# An antibody Fv against a Saccharibacteria four-helix bundle

The target was a four-helix bundle protein from Candidatus Saccharibacteria, and the sequence used may represent one domain of it.

Target sequence: MVGKITSFESLTVWQETQLFAVEVYKATRTFPKEELFAITSQLRRAATSISANIAEGFGRTAVNDKVRFYTMAYGSLLEVKNFPYLSEKLGYLRKDRLDNLIEQSVACQKLINAFKTGLKNGQ

The binding site was almost entirely helical and mixed nonpolar with charged side chains. The binder was an antibody Fv, made of the variable domains of a heavy chain (HC) and a light chain (LC).

Starting design: VH: QVQLVQSGAEVKKPGSSVKVSCKASGGSFRTHLISWVRQAPGQGLEWMGGIIPVFGKRNYAQKFQGRVTITADESTSTAYMELSSLRSEDTAVYYCARGDLVLYAFDFWGQGTLVTVSS VL: DIVMTQSPDSLAVSLGERATINCKSSQSVFYKRRNVYLLAWYQQKPGQPPKLLIYWADFQASGVPDRFSGSGSGTDFTLTISSLQAEDVAVYYCQQFLNGKATFGQGTKVEIK

The predicted pose of the binder on its target:
């Protein structure tokens, strides 16, 4: 079928949430090693879950399944947003880096919400 | 904890086919990058190809194009590699490996499957 | 395909000394959109699967000792073991994964001198 999107890799929402996950990995690179299996691992798992849930929802046929996974992506994004504030308070993350991550997370929130809205309107 | 468990060793005749399985557990399968890498005795690592199961997207190394088929069964979280028209040069340990699409590197590997091709 | 060439093929280093392994790609492995090199390093001991040491050219994987570091840009990359330990005797591979196809270098065997 010509013109049918067959790959989540072309989705702007997937690309930007992948980039957000990359930025989380970069920001947590210098976290203390004792956090590796605590804050660091939780942040990285949540960040990678955002785009993974988008890909999973894209691969589903039923609209209700798609909405469920995109909602899970949004939840993972909120989980990631929580930890930068704690990390800054603990001195692991500089204020300017925190501000950049939050700005990027807001951009990702808008993309996920627009993607969900487009799906509901196309029902 | 993520684990990749492969099927057991096989002995094959030249001209036949082999199909090796790789069952993933302890983590997400469908949205991860599953690759097959082989290693002949005393030789280096050779990437054969990979799949992203949710896409069904497959990429193969040019050397194996036409002889290798990589598939995934999402219901069992199992990937398969089938190599046809086997020759003695295909005697190797075959590894499966998993990574996510953020790293583009493999941090989980199966134990390896020895495939011996001899008459 | 992007060809990965390692040097040297083998290396003998005294215990506690620095080991340096070079890897050259036939073209850039830079992923522009993400601003990272899709370049990894693996350690393989006899009878074992490879173990990820370094990803994105210079990021250490979880649980990897600090003596392992990666560096480089463009097409030229280096794995450094700052103080070789007995357990570091292994074959080391570089690997790229740009454009959905991975290729490995031929490997570098590291031994105690």
């Amino acid at each position: 079928m010509v013109g049918k999107i067959t790959s989540f890799e072309s989705l702007t929402v997937w690309q930007e949430t992948q980039l957000f996950a990359v930025e989380v990995y970069k920001a947590t690179r210098t976290f203390p090693k004792e956090e590796l299996f605590a804050i660091t691992s939780q942040l990285r798992r949540a960040a990678t879950s955002i785009s993974a849930n988008i890909a999973e929802g894209f691969g589903r046929t039923a609209v209700n399944d798609k909405v469920r996974f995109y909602t899970m992506a949004y939840g993972s994004l909120l989980e990631v947003k929580n930890f930068p504030y704690l990390s800054e308070k603990l001195g692991y993350l500089r204020k300017d880096r925190l501000d950049n991550l939050i700005e990027q997370s807001v951009a990702c929130q808008k993309l996920i919400n627009a993607f969900k809205t487009g799906l509901k309107n196309g029902q | 904890q993520v684990q990749l468990v492969q099927s057991g060793a096989e002995v094959k005749k030249p001209g036949s086919s082999v199909k090796v399985s790789c069952k993933a557990s302890g983590g997400s399968f469908r949205t991860h990058l599953i690759s097959w890498v082989r290693q002949a005795p005393g030789q280096g690592l050779e990437w054969m190809g990979g799949i992203i199961p949710v896409f069904g997207k497959r990429n193969y190394a040019q050397k194996f194009q036409g002889r290798v088929t990589i598939t995934a069964d999402e219901s069992t979280s199992t990937a398969y590699m089938e190599l046809s028209s086997l020759r003695s040069e295909d005697t190797a340990v075959y590894y499966c490996a998993r990574g996510d699409l953020v790293l583009y590197a493999f941090d989980f590997w199966g134990q390896g499957t020895l495939v011996t091709v001899s008459s | 395909d992007i060809v990965m060439t390692q040097s040297p093929d083998s290396l003998a280093v005294s215990l506690g000394e620095r080991a340096t392994i070079n890897c050259k790609s036939s073209q850039s492995v830079f992923y522009k959109r993400r601003n990272v090199y899709l370049l990894a390093w693996y350690q393989q001991k006899p009878g074992q699967p490879p173990k990820l040491l370094i990803y994105w050219a210079d990021f250490q994987a979880s649980g990897v000792p600090d003596r392992f570091s990666g560096s480089g840009s463009g097409t030229d990359f280096t794995l450094t073991i700052s103080s070789l330990q007995a357990e570091d005797v292994a074959v080391y591979y570089c690997q790229q994964f740009l454009n959905g196809k991975a290729t490995f270098g031929q490997g570098t065997k590291v031994e105690i001198k």

Nothing was tested at the bench: all structures and effects on binding were computed. Residues are numbered sequentially along each chain, not by an antibody convention. Binder residues carry the prefix HC or LC, and unprefixed residues belong to the target. Each variant was compared with its parent, the best design up to that point.

## The HC CDR3 loop

The first variant had isoleucine in place of HC Leu103, a CDR3 residue that packed against Tyr25. With this mutation, the binder ended up with weaker predicted binding. The isoleucine still met Tyr25, but HC Leu101 lost its backbone hydrogen bond to Gln18, and LC Arg34 lost contact with Val22. Branching closer to the backbone may have disturbed the loop in this particular parent.

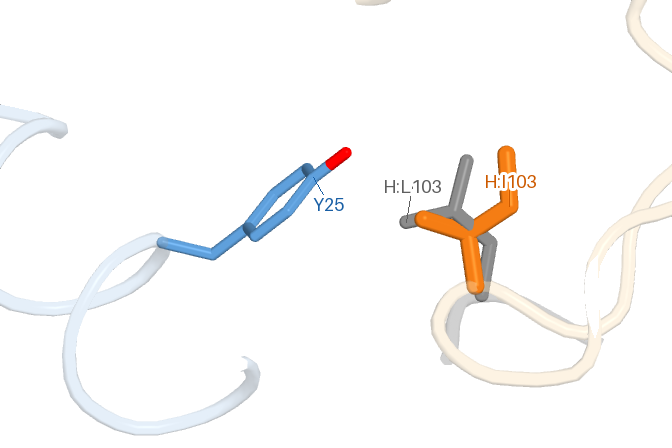
Isoleucine in place of HC Leu103 beside Tyr25, with the old side chain in gray, the new one in orange and target residues in blue. Here and below, any dashes link polar atoms that lie close in one sampled model; the text goes by what most predictions agree on, which may be fewer bonds.

The next variant had threonine in place of HC Val102, which lay against Ala21, Val22, Tyr25 and Thr48. When this mutation was applied, predicted binding went down sharply. The variant could not be placed on the target with confidence, so its contacts were unknown. Threonine has nearly the shape of valine but exchanges a methyl for a hydroxyl, which was probably costly to bury in such nonpolar surroundings.

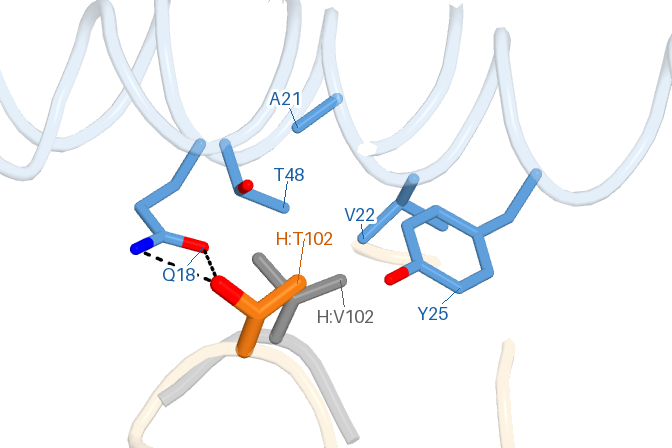
Threonine in place of HC Val102, shown with Gln18, Ala21, Val22, Tyr25 and Thr48.

Isoleucine was then put in place of HC Val102, facing the same four target residues. This variant's predicted affinity rose above that of the parent. The isoleucine kept Ala21, Tyr25 and Thr48 and reached Gln18 instead of Val22, while LC Arg34 ceased to pack on Gln18. The extra carbon probably filled the space more completely without introducing a polar group. HC Ile102 was carried forward.

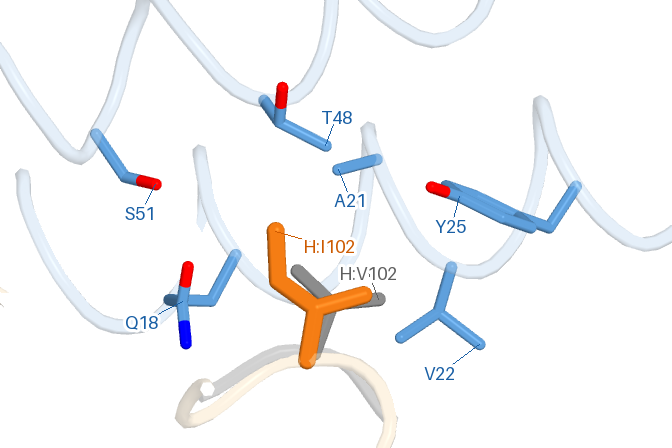
Isoleucine in place of HC Val102, shown with Gln18, Ala21, Val22, Tyr25, Thr48 and Ser51.

## The LC CDR1 and CDR2 loops

In CDR1, lysine was introduced in place of LC Arg34, which now rested on Leu19 and Val22 and made a backbone hydrogen bond to Lys26. The mutation was predicted to reduce affinity. Lysine retained these contacts and added a hydrogen bond to Gln18, and LC Arg33 began to touch Leu19. However, HC Leu101 lost its own backbone hydrogen bond to Gln18. That exchange may have been unfavorable, or the slimmer lysine may have covered the nonpolar patch less well.

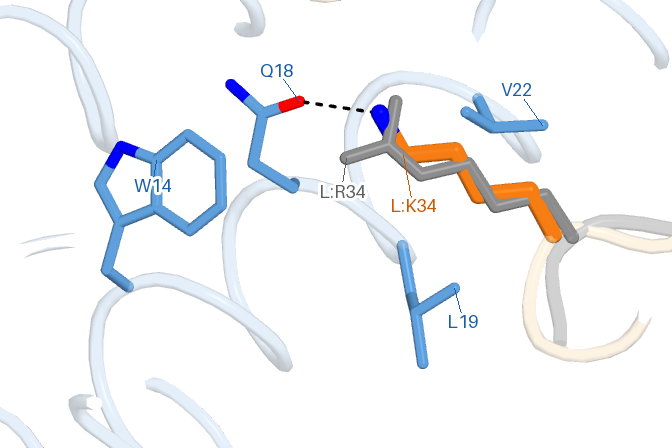
Lysine in place of LC Arg34, shown with Trp14, Gln18, Leu19 and Val22.

In CDR2, a variant had glutamine in place of LC Ser62, which only grazed Leu36. Binding was evaluated computationally, and the mutation neither helped nor hurt. The longer side chain packed against Leu36 and Phe37, while LC Asn35 lost a backbone hydrogen bond to Lys26. The gain and loss may have cancelled, and the serine was retained.

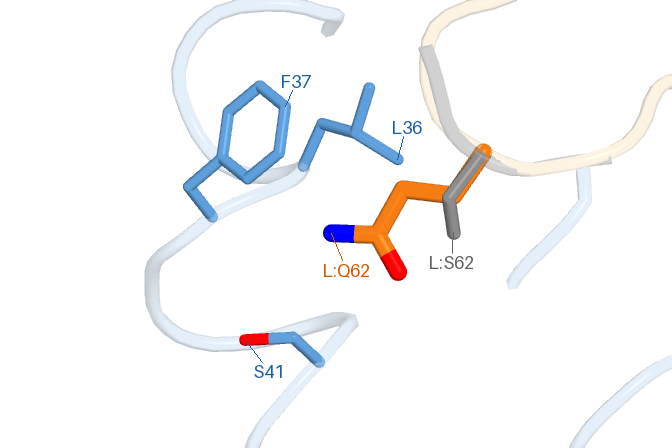
Glutamine in place of LC Ser62, shown with Leu36, Phe37 and Ser41.

Another variant had tryptophan in place of LC Arg34, the residue lying over Leu19 and Val22 with its backbone bonded to Lys26. Here the binder ended up binding better in the prediction. Tryptophan kept the same partners, while HC Leu101 lost contact with Trp14 and LC Asn35 lost its backbone hydrogen bond to Lys26, so the contacts alone did not explain the gain. A broad, uncharged ring plausibly suited leucine and valine better than either arginine or lysine did. LC Trp34 joined HC Ile102 in the parent.

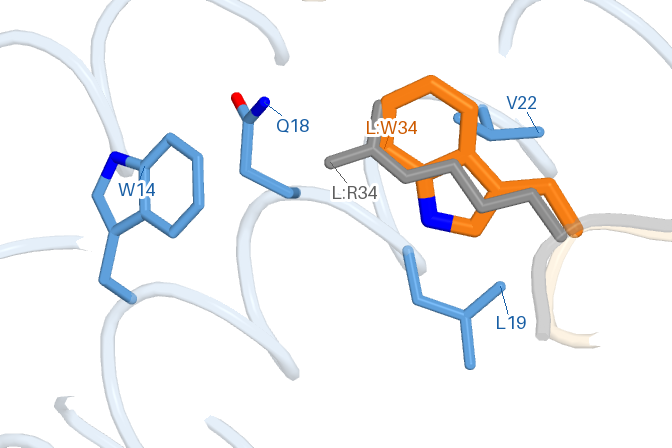
Tryptophan in place of LC Arg34, shown with Trp14, Gln18, Leu19 and Val22.

## HC CDR3 and the neighboring CDR1

Glutamine was next put in place of HC Ile102, which packed against Gln18, Ala21, Tyr25 and Thr48. With this mutation applied, computed binding went down. The glutamine hydrogen-bonded to the backbone of Gln18 and still touched Thr48, but no longer packed on Ala21 or Tyr25. Elsewhere, LC Phe59 gained contact with Tyr25 and HC Phe55 lost contact with Ala55. The new hydrogen bond apparently did not repay the lost nonpolar packing, in keeping with the threonine result.

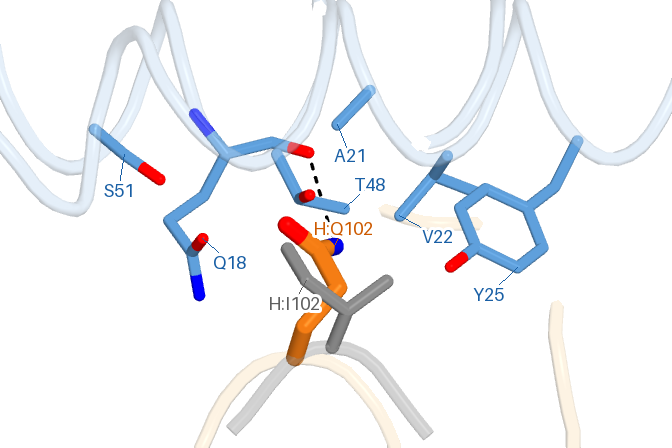
Glutamine in place of HC Ile102, shown with Gln18, Ala21, Val22, Tyr25, Thr48 and Ser51.

A CDR1 variant had methionine in place of HC Ile34, which made no persistent contact with the target. Its predicted affinity stayed level with the parent's. Methionine did not engage the target either, and although LC Arg33 gained packing on Gln15, this brought no evident benefit. The mutation was not kept.

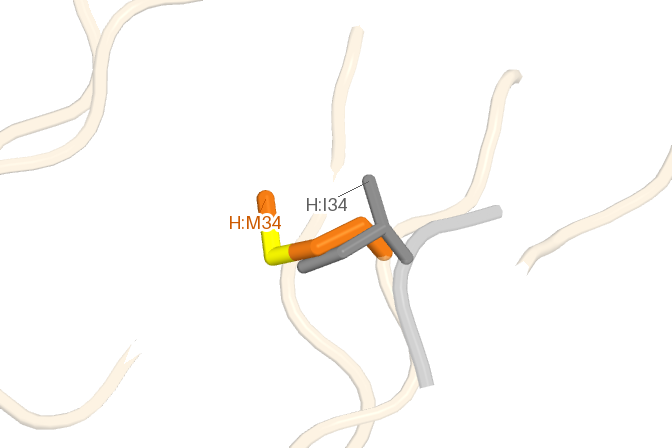
Methionine in place of HC Ile34, with no target residue near enough to be drawn.

Isoleucine in place of HC Leu103, the residue against Tyr25, was then examined in the parent carrying HC Ile102 and LC Trp34. This time it was predicted to be neutral for affinity. Contact with Tyr25 persisted, and HC Leu101 regained Trp14. The hydrogen bond from HC Leu101 to Gln18 was not lost on this occasion, which suggested that the earlier penalty depended on the surrounding residues. Leucine remained in the parent.

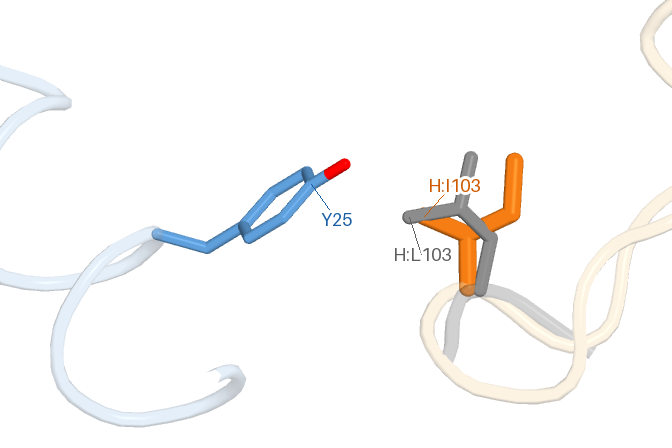
Isoleucine in place of HC Leu103, shown with Tyr25.

The adjacent position received isoleucine in place of HC Tyr104, which had no stable contact with the target. On evaluation, the mutation neither helped nor hurt predicted binding. Isoleucine also stayed clear of the target, so the aromatic ring probably contributed little directly. The parent was unchanged.

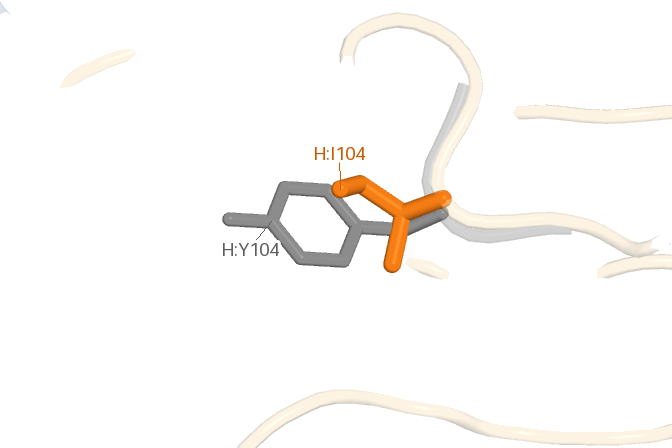
Isoleucine in place of HC Tyr104, with no target residue within drawing range.

## The HC CDR2 and CDR1 loops

One CDR2 variant had arginine in place of HC Gly56, a residue without steady target contacts. The binder ended up with about the same predicted binding as before. Although nearby HC Lys57 formed a salt bridge with Glu9, the new arginine found no lasting partner, which probably explained why its charge added nothing. Glycine was retained.

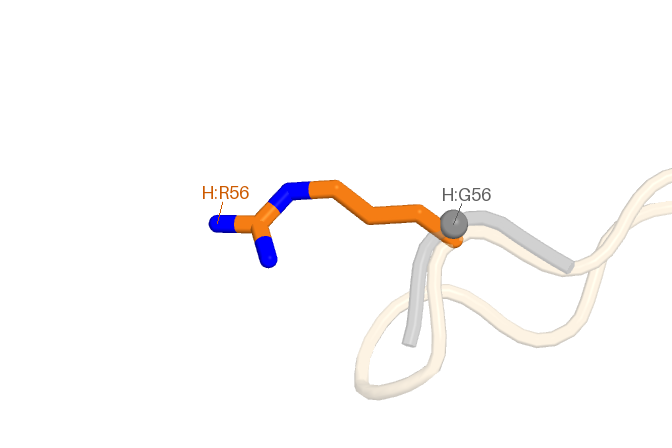
Arginine in place of HC Gly56, with no target residue close enough to appear.

In CDR1, alanine was put in place of HC Leu33, which likewise had no consistent contact with the target. When this mutation was applied, modelled binding stayed flat. Alanine made no contact either, suggesting that the bulk of the leucine was not needed to support the interface. The mutation was not adopted.

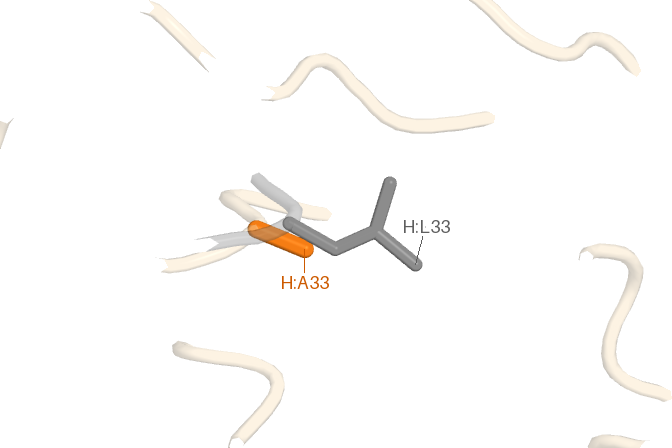
Alanine in place of HC Leu33, with no target residue near enough to be shown.

A further CDR2 variant had valine in place of HC Ile52, which packed against Phe8. Its expected affinity remained level with that of the parent. Valine still reached Phe8, so the shorter hydrophobic side chain appeared sufficient, perhaps because HC Phe55 and HC Leu101 also covered that ring. Isoleucine stayed in the parent.

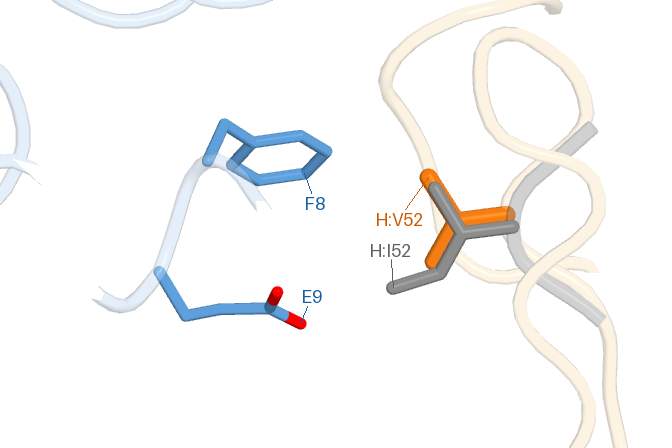
Valine in place of HC Ile52, shown with Phe8 and Glu9.

Lysine was also introduced in place of HC Arg30, a CDR1 residue that packed on Glu56 and formed a salt bridge with it, close to the like charge of Arg60. The mutation was classed as affinity-neutral in the prediction. Lysine reproduced the packing, the salt bridge and the proximity to Arg60, so either basic residue seemed to serve. Arginine was kept.

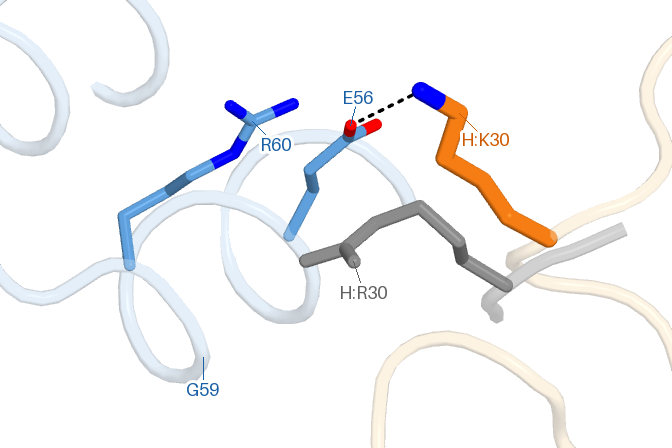
Lysine in place of HC Arg30, shown with Glu56, Gly59 and Arg60.

## The interface as a whole

The best design carried two mutations, isoleucine in place of HC Val102 and tryptophan in place of LC Arg34. It was predicted to bind better than the starting design, and its interface was modelled with confidence.

Final design: VH: QVQLVQSGAEVKKPGSSVKVSCKASGGSFRTHLISWVRQAPGQGLEWMGGIIPVFGKRNYAQKFQGRVTITADESTSTAYMELSSLRSEDTAVYYCARGDLILYAFDFWGQGTLVTVSS VL: DIVMTQSPDSLAVSLGERATINCKSSQSVFYKRWNVYLLAWYQQKPGQPPKLLIYWADFQASGVPDRFSGSGSGTDFTLTISSLQAEDVAVYYCQQFLNGKATFGQGTKVEIK

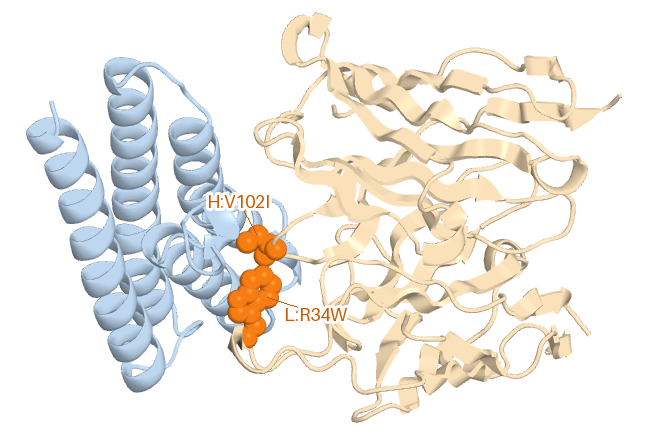
The whole final complex, with the target in pale blue, the binder in pale orange and the side chains that differ from the start as orange spheres.

The predictions favored nonpolar coverage of the helix running from Gln18 to Tyr25. HC position 102, against Gln18, Ala21, Tyr25 and Thr48, was the most sensitive position examined and did best with isoleucine. LC position 34 did best with a large aromatic side chain over Leu19 and Val22. HC Leu103, LC Tyr55 and LC Trp56 also packed on Tyr25. Phe8 formed a second hydrophobic contact, where either isoleucine or valine served at HC position 52.

Around these patches, the modelled interface paired opposite charges: HC Arg30 (or lysine) with Glu56, HC Lys57 with Glu9, LC Arg33 with Glu16, LC Asp58 with Arg29, and LC Asp66 with Lys33. None of these charges was mutated away, so their individual importance remained unknown.

The predictions argued against polar side chains at HC position 102 and against lysine at LC position 34, even where these added a hydrogen bond. They also suggested preserving the backbone hydrogen bond from HC Leu101 to Gln18, whose loss accompanied two of the declines. Mutations at positions without steady target contact offered no predicted gain.